# Substitutions in a minibinder against ribosomal RNA small subunit methyltransferase G

The target is ribosomal RNA small subunit methyltransferase G from Actinomycetota.

Target sequence: MKPLLKQYVAAVRGGPHGLFSRGDLERLDAHALDGAAGADALAERGVRSLVDIGSGGGVPGLPLAIEMPHAHVHLVESQGWKCEFLLACARALDLDSRVTVHQSRAEEAVAVIGRESLDAGVARAVAAPAIVAEYLSPFVRVGGTLLMWSTSAQAADLDPDPGRRRLGLGDVEVIAVESPLRDSAVLIAWPKIAPCDEAIPRRNGVAARKPLK

Starting binder sequence: GDEELRPAREFSRNLQKGGRNLSAEKFRAAFAAAEEVIEAAEETGNPTLEKVAVTARDFLEGTGVDPNAPDFNPDDVLEEAFSAFFQADKALR

This is the structural model for those sequences.
Amino acid sequence: MKPLLKQYVAAVRGGPHGLFSRGDLERLDAHALDGAAGADALAERGVRSLVDIGSGGGVPGLPLAIEMPHAHVHLVESQGWKCEFLLACARALDLDSRVTVHQSRAEEAVAVIGRESLDAGVARAVAAPAIVAEYLSPFVRVGGTLLMWSTSAQAADLDPDPGRRRLGLGDVEVIAVESPLRDSAVLIAWPKIAPCDEAIPRRNGVAARKPLK
Amino acid sequence: GDEELRPAREFSRNLQKGGRNLSAEKFRAAFAAAEEVIEAAEETGNPTLEKVAVTARDFLEGTGVDPNAPDFNPDDVLEEAFSAFFQADKALR
């Protein structure tokens, strides 16, 4: 594992309690490598700017910032104490020139970061894929990509949801990856092929309670 | 004002992994700065220095290592170094 990923893991272990469950802390190297597994797919798509929503303890956003030295990474997290950790971690790893921490809900961060201004949006273990797609799409420019950490089983059950047309998303691509954390690990990639409906993002919490249909 | 906080900023800065790796030299400098923070807090009563002094004492006592020992390896104390940096950085902001 790269020295800087080891330093990230050490920062999480030396940070505040509650960033990860006890079981996840025992496998933290595997979580960091799982987050890093998206870097090749993003680099192949020319990604130089991205948002990570629900960043929590920093996976996948901080592993991606480590693996993609030419990318600017926006971390969106609503809880202040987690944001304090993420910022301190970025400073400690000397990443703070290209990692920006936003204490915000995803819906509200769109106006601050800029509607459809980024090359990519990423998320891991935040919500069902359709909900995550609604959270991510308004950040991503036409020609960009949404990328979600998933399993082959979850990807196979993915509904060709008509609401994805309102999000400006094309046909999904399922990318197999190796992960020490998950069997049958995949990345779900959606190309952004058109602008998102102007009504998106909806009010805080609506995406989760009433997913688009 | 800002000169009074210089030992605390030095403590925090030397625990930051400037470049890529915590070095033995930076760790030793952090130990020296920790002692200066404790002294300055006692001398001035500055509330920010008093907060950092708690962390500085924990750092000096809690690692259980001698940074001048010939077998000292900073990689053995990365978690402790980050914990001290995190608390000091929070207090200075």
């Amino acid at each position: 594992m790269k020295p800087l990923l080891k330093q990230y893991v050490a920062a999480v272990r030396g940070g505040p309690h509650g960033l990860f469950s006890r079981g996840d802390l025992e496998r933290l190297d595997a979580h960091a490598l799982d987050g890093a597994a998206g870097a090749d797919a993003l680099a192949e798509r020319g990604v130089r700017s991205l948002v990570d929503i629900g960043s929590g303890g920093g996976v996948p956003g901080l592993p991606l910032a480590i693996e993609m030295p030419h990318a600017h990474v926006h971390l969106v997290e609503s809880q202040g104490w987690k944001c304090e950790f993420l910022l301190a971690c970025a400073r400690a790893l000397d990443l703070d020139s290209r990692v920006t921490v936003h204490q915000s809900r995803a819906e509200e961060a769109v106006a601050v970061i800029g509607r459809e201004s980024l090359d990519a949006g990423v998320a891991r273990a935040v919500a069902a894929p359709a909900i995550v797609a609604e959270y991510l799409s308004p950040f991503v420019r036409v020609g960009g990509t949404l990328l979600m950490w998933s399993t082959s089983a979850q990807a196979a059950d993915l509904d060709p949801d008509p609401g994805r047309r309102r999000l400006g998303l094309g046909d999904v691509e399922v990318i197999a990856v190796e992960s020490p954390l998950r069997d049958s690990a995949v990345l779900i990639a959606w190309p952004k092929i058109a602008p998102c409906d102007e009504a998106i993002p909806r009010r805080n919490g609506v995406a989760a309670r009433k997913p688009l249909k | 004002g800002d000169e009074e906080l210089r030992p605390a900023r030095e403590f925090s800065r030397n625990l930051q992994k400037g470049g890529r790796n915590l070095s033995a030299e930076k760790f030793r400098a952090a130990f020296a700065a920790a002692e200066e923070v404790i002294e300055a807090a006692e001398e001035t009563g500055n509330p920010t220095l008093e907060k950092v002094a708690v962390t500085a004492r924990d750092f000096l006592e809690g690692t259980g290592v001698d940074p001048n020992a010939p077998d000292f390896n900073p990689d053995d104390v990365l978690e402790e170094a980050f914990s001290a940096f995190f608390q000091a950085d929070k207090a200075l902001r």

All structures and binding changes described here are computed predictions, unconfirmed by measurement.

## Q16R, F85M and Q87Y

Binder Q16, in helix 1, hydrogen-bonds to the backbone of target R91. In helix 4, binder F85 rests against target A88, R91 and A92, while Q87 has no lasting partner. What does replacing all three do?

Result: Predicted binding is greatly improved, and this becomes the working design. R16 and M85 make only light contact, Y87 grazes target G14, G15 and P16, and binder S83 gains a hydrogen bond to target G14's backbone. Other contacts disappear, so the gain is hard to explain or assign to one substitution.

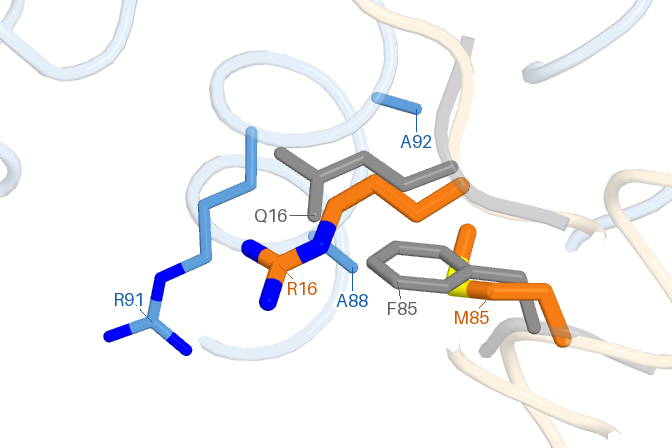
F85M and Q16R beside target A88, R91 and A92, with old side chains gray, new ones orange and target residues blue. The close-ups each come from a single predicted structure, whose polar contacts are dashed; the text follows the consensus of the predictions, so the two can differ.

## F82Y and Y87R

Binder F82 nestles among target A11, G14, G15, F85, A88, C89 and A92, and Y87 skims the G14–P16 stretch. Do tyrosine and arginine suit these respective spots?

Result: The pair is predicted to be severely damaging. No reliable bound arrangement emerges. Burying a hydroxyl in a nonpolar pocket could be costly, as could losing the ring at 87.

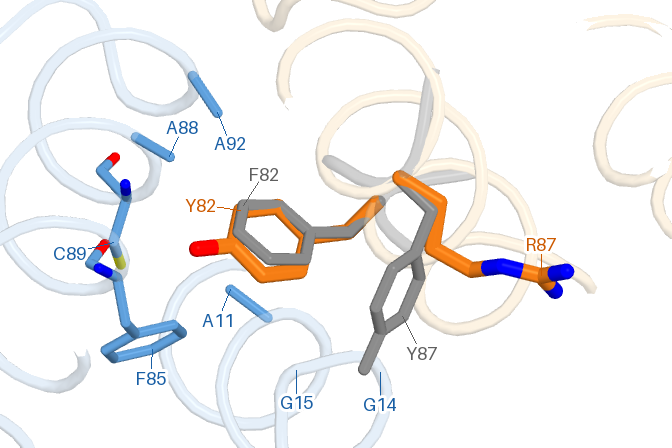
F82Y and Y87R, overlaid on the earlier pose, with target A11, G14, G15, F85, A88, C89 and A92.

## L22F

Binder L22 lies in a loop without steady target contact. Does an aromatic ring matter here?

Result: Predicted binding is essentially unchanged, and leucine stays. F22 finds no partner either, though binder G19 gains a backbone hydrogen bond to target Q7.

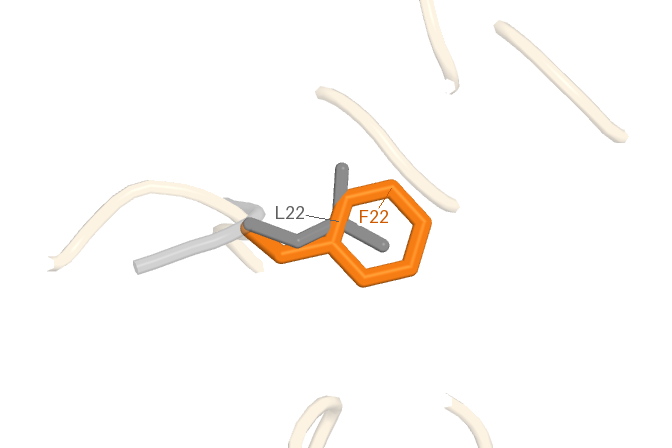
L22F, with no target residue close enough to draw.

## R20S

Binder R20, in helix 1, only brushes target Q7. What follows from shortening it to serine?

Result: The substitution is predicted to be tolerated, without benefit, and is not kept. S20 grazes target D94, and binder N21 hydrogen-bonds to target Q7. The arginine apparently contributes little in this setting.

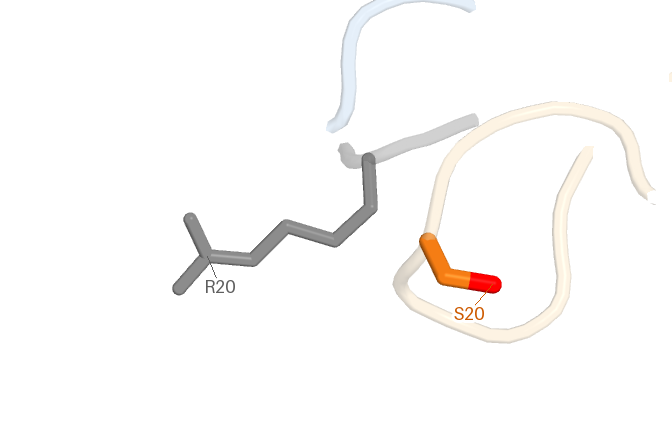
R20S, with the old binder overlaid on the new pose and no target residue near enough to show.

## Y87L

Binder Y87 lightly touches target G14, G15 and P16. Can leucine take its place?

Result: Computed binding goes down sharply. L87 makes no lasting target contact. This lone substitution suggests that tyrosine matters more than its sparse contacts imply, perhaps because a long, flat ring can reach the exposed glycine backbone.

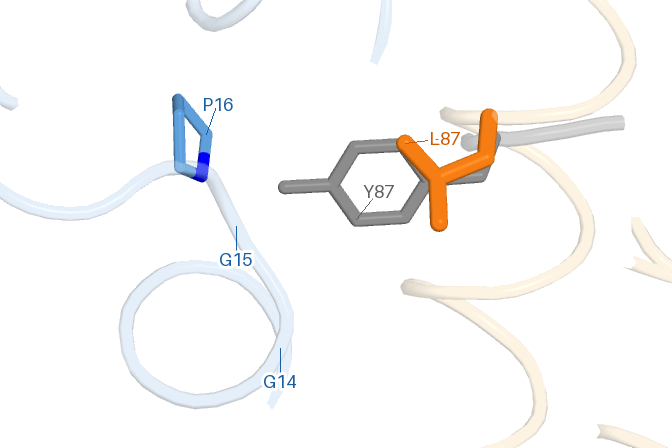
Y87L beside target G14, G15 and P16.

## F82N, M85F and R93H

Binder F82 fills the nonpolar pocket, M85 skims target A88 and A92, and the terminal R93 brushes target E84. How does this triple substitution fare?

Result: Predicted affinity is far lower. The complex cannot be modelled with confidence. A small, polar asparagine in the pocket is a plausible cause, though it is not tested alone.

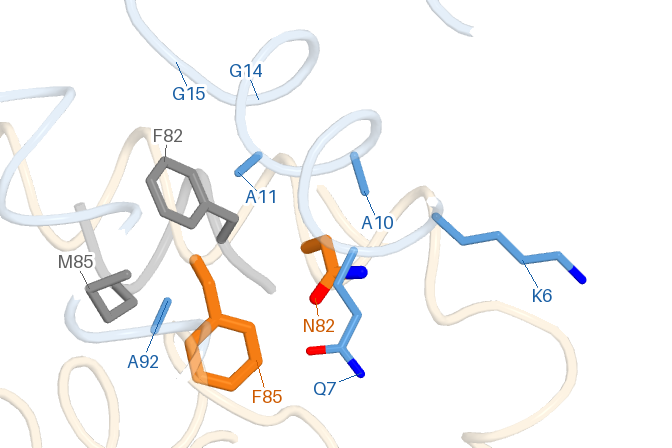
F82N and M85F, overlaid on the earlier pose, with target K6, Q7, A10, A11, G14, G15 and A92.

## F82W and F86N

One helical turn from the pocket residue F82, binder F86 lies against target P16, E84, F85 and A88. What if the first grows and the second becomes polar?

Result: This is predicted to weaken binding greatly. No dependable pose is found. Tryptophan may crowd the pocket, while asparagine would give up a broad nonpolar surface.

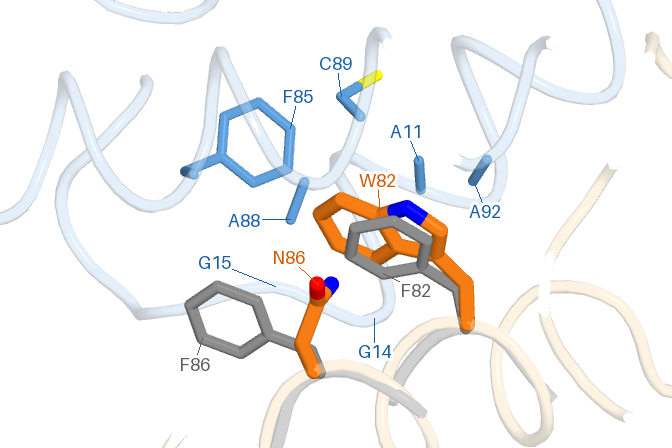
F82W and F86N, overlaid on the earlier pose, with target A11, G14, G15, F85, A88, C89 and A92.

## S83A, M85W and F86M

Binder S83 hydrogen-bonds to target G14's backbone, M85 grazes target A88 and A92, and F86 covers target P16 and F85. What do three nonpolar replacements do?

Result: Predicted binding is much reduced. The binder shifts: A83 meets target A10, W85 meets A92, and M86 moves among A11, A88, C89 and A92, partly taking over from binder F82. Losing the hydrogen bond and reshaping the helix face probably unseat it.

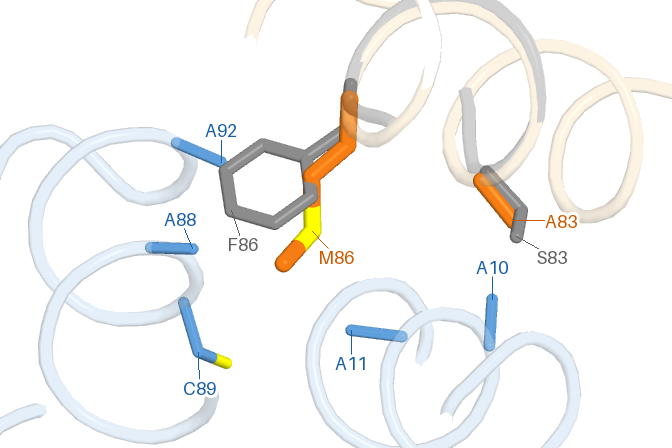
F86M and S83A, with the old binder overlaid on the new pose, near target A10, A11, A88, C89 and A92.

## K17R and S83T

Binder K17 lightly contacts target Q7, A92 and D94, while S83 bonds to target G14. What comes of two conservative substitutions?

Result: Computed binding goes down, so neither is kept. R17 forms a salt bridge with target D94 and T83 preserves the hydrogen bond, so the contacts do not explain the decline.

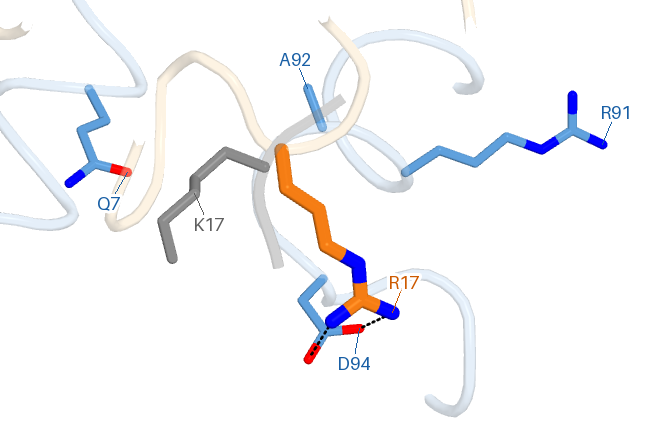
K17R near target Q7, R91, A92 and D94.

## G19I and F86Y

Binder G19, in helix 1, sits loosely by target Q7, A92 and D94, and F86 lies against target P16, E84, F85 and A88. Is there room for more bulk?

Result: The pair is predicted to strengthen binding and joins the working design. I19 makes a backbone hydrogen bond to target Q7, and Y86 retains the packing against P16, F85 and A88. Binder R20 now bonds to target R91's backbone and pairs with D94. Helix 1 may be better seated, but either substitution could be responsible.

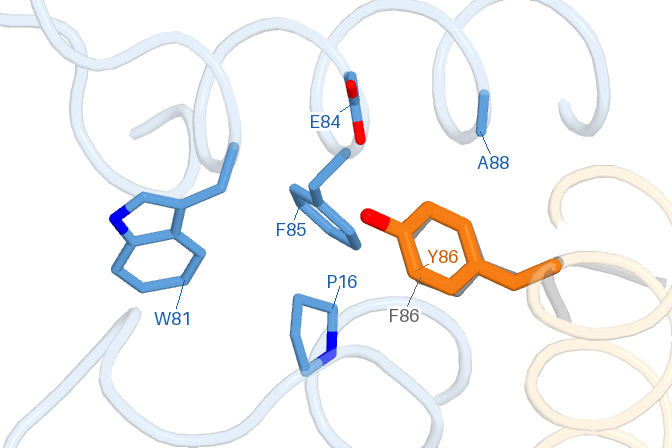
F86Y with target P16, W81, E84, F85 and A88.

## R20S alongside I19 and Y86

Binder R20 now has a salt bridge to target D94 and a hydrogen bond to target R91. What does serine do in this setting?

Result: Predicted affinity is higher, and S20 enters the working design. Its backbone hydrogen-bonds to that of target A92, binder I19 packs against target Q7 and A92, and binder D75 pairs with target K6. A short side chain may let I19 settle closer, which would explain why the same substitution brings nothing beside G19.

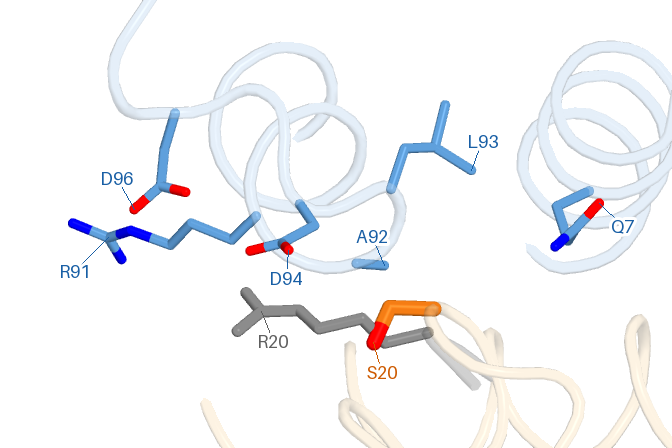
R20S with target Q7, R91, A92, L93, D94 and D96.

## R93L

Binder R93, at the chain's end, only grazes target E84. Does its charge matter?

Result: Predicted binding stays about level, and arginine remains. The leucine has no steady partner, suggesting this position is peripheral.

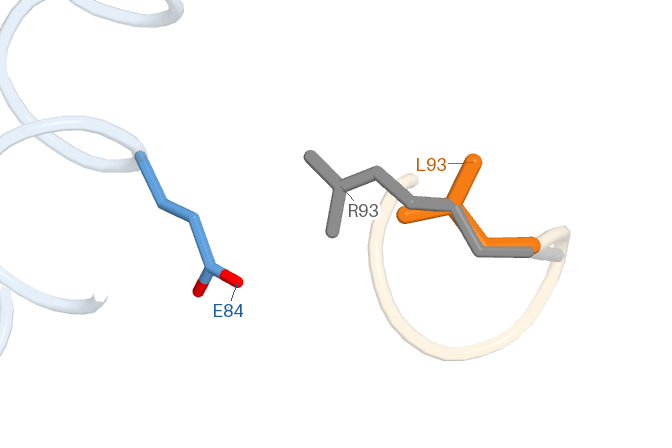
R93L near target E84.

## D75E

Binder D75, in helix 4, lies against target K6 and forms a salt bridge with it. What does a longer acid do?

Result: Glutamate is predicted to be tolerated but is not adopted. E75 keeps the salt bridge, so either length seems able to reach the flexible lysine.

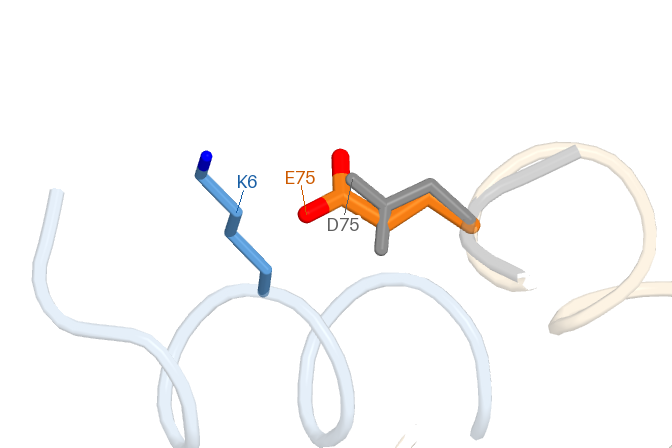
D75E beside target K6.

## F82L and S83R

Binder F82 occupies the pocket, and S83 sits against target G14, bonding to its backbone. Can leucine and arginine stand in?

Result: Predicted binding is drastically reduced. The model cannot place the binder reliably. Leucine may underfill the pocket, and arginine may be too bulky so near the target backbone.

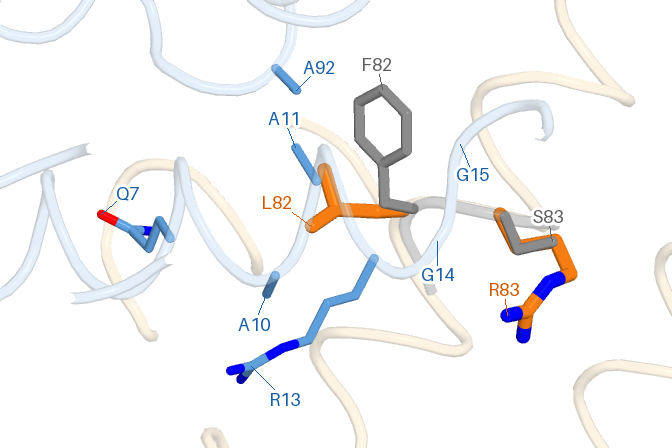
F82L and S83R with target Q7, A10, A11, R13, G14, G15 and A92.

## E79M and K90E

In helix 4, binder E79 rests against target R13, and K90 forms a salt bridge with target E84. What happens when one charge is removed and the other reversed?

Result: The variant is predicted to be highly damaging. M79 still touches target R13, but E90 loses its partner. Repulsion from target E84 is a likely contributor, and losing the acid near R13 may add to it.

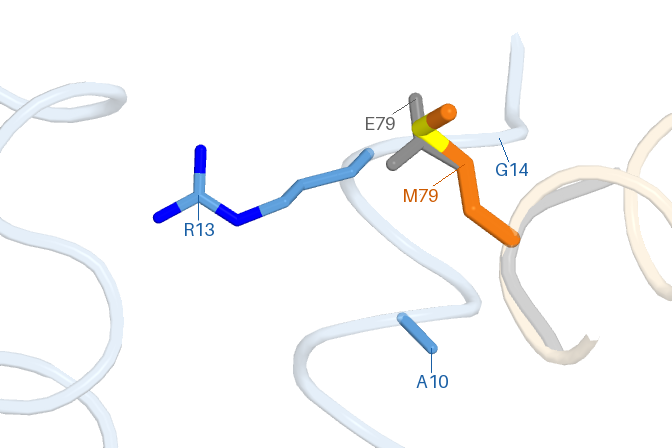
E79M with target A10, R13 and G14.

## S23D and K26H

Neither binder S23, in a loop, nor K26, in helix 2, has steady target contact. Does altering their charge register?

Result: Computed binding hardly moves, and the working design stands. D23 and H26 also lack target partners, which probably explains the indifference.

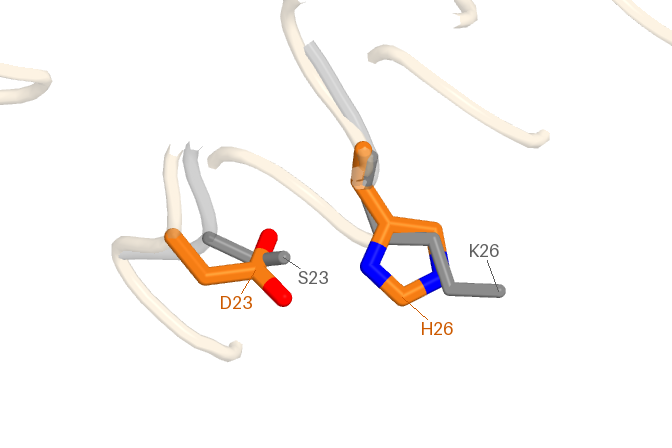
S23D and K26H, with no target residue within drawing range.

## I19M, L78H and F82L

Binder I19 contacts target Q7 and A92, L78 lies against target Q7 and A10, and F82 fills the pocket. How do these replacements fare together?

Result: Predicted affinity is much lower. No trustworthy complex results. Three packing residues change at once, so none can be singled out, although both variants containing L82 fare poorly.

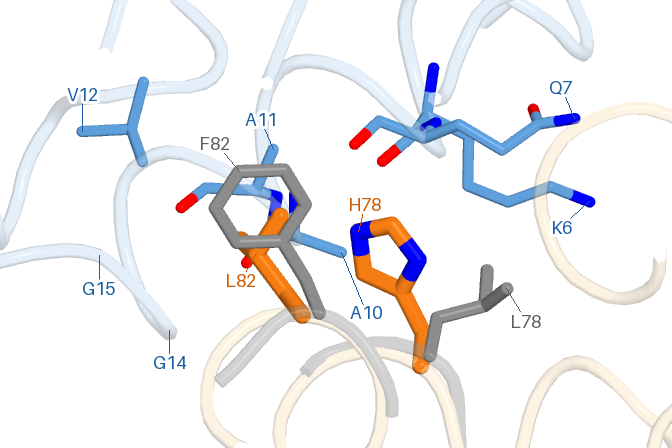
F82L and L78H, overlaid on the earlier pose, with target K6, Q7, A10, A11, V12, G14 and G15.

## What this target wants from a binder

The best design carries Q16R, G19I, R20S, F85M, F86Y and Q87Y. Its modelled interface is confident, and its predicted binding is far stronger than the starting binder's.

Final sequence: GDEELRPAREFSRNLRKGISNLSAEKFRAAFAAAEEVIEAAEETGNPTLEKVAVTARDFLEGTGVDPNAPDFNPDDVLEEAFSAMYYADKALR

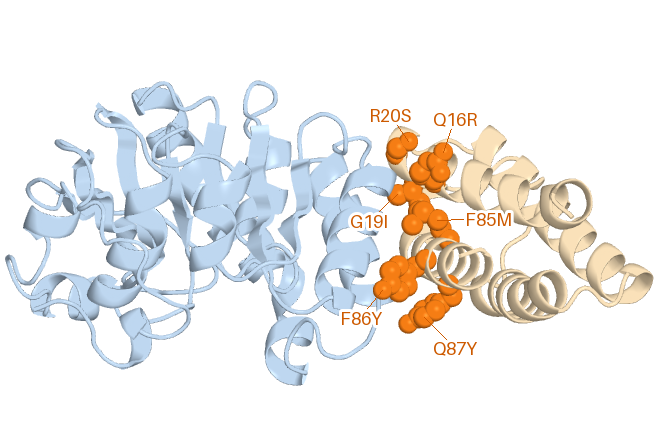
The final complex, with the target pale blue, the binder pale orange and side chains that differ from the start as orange spheres.

The predictions favor a helix 4 anchored by binder F82 in the pocket lined by target A11, G15, F85, A88, C89 and A92. Every variant replacing it fares much worse, though always with other substitutions present. Around it, they favor an aromatic residue at binder 86 against target P16 and F85, tyrosine over leucine at 87, and a small serine at 83 bonding to target G14. Binder L78 and M85 add nonpolar packing.

At the edges, the favored design pairs an acid at binder 75 with target K6, E79 with target R13, and K90 with target E84. In helix 1, R16 lies against target R91, while isoleucine at 19 and serine at 20 fit against target Q7 and A92. Binder positions 22, 23, 26 and 93 appear permissive.

The predictions argue against resizing the pocket residue or making it polar, removing the rings at 86 and 87, and placing an acid opposite target E84. An added salt bridge to target D94 is no guarantee of better predicted binding.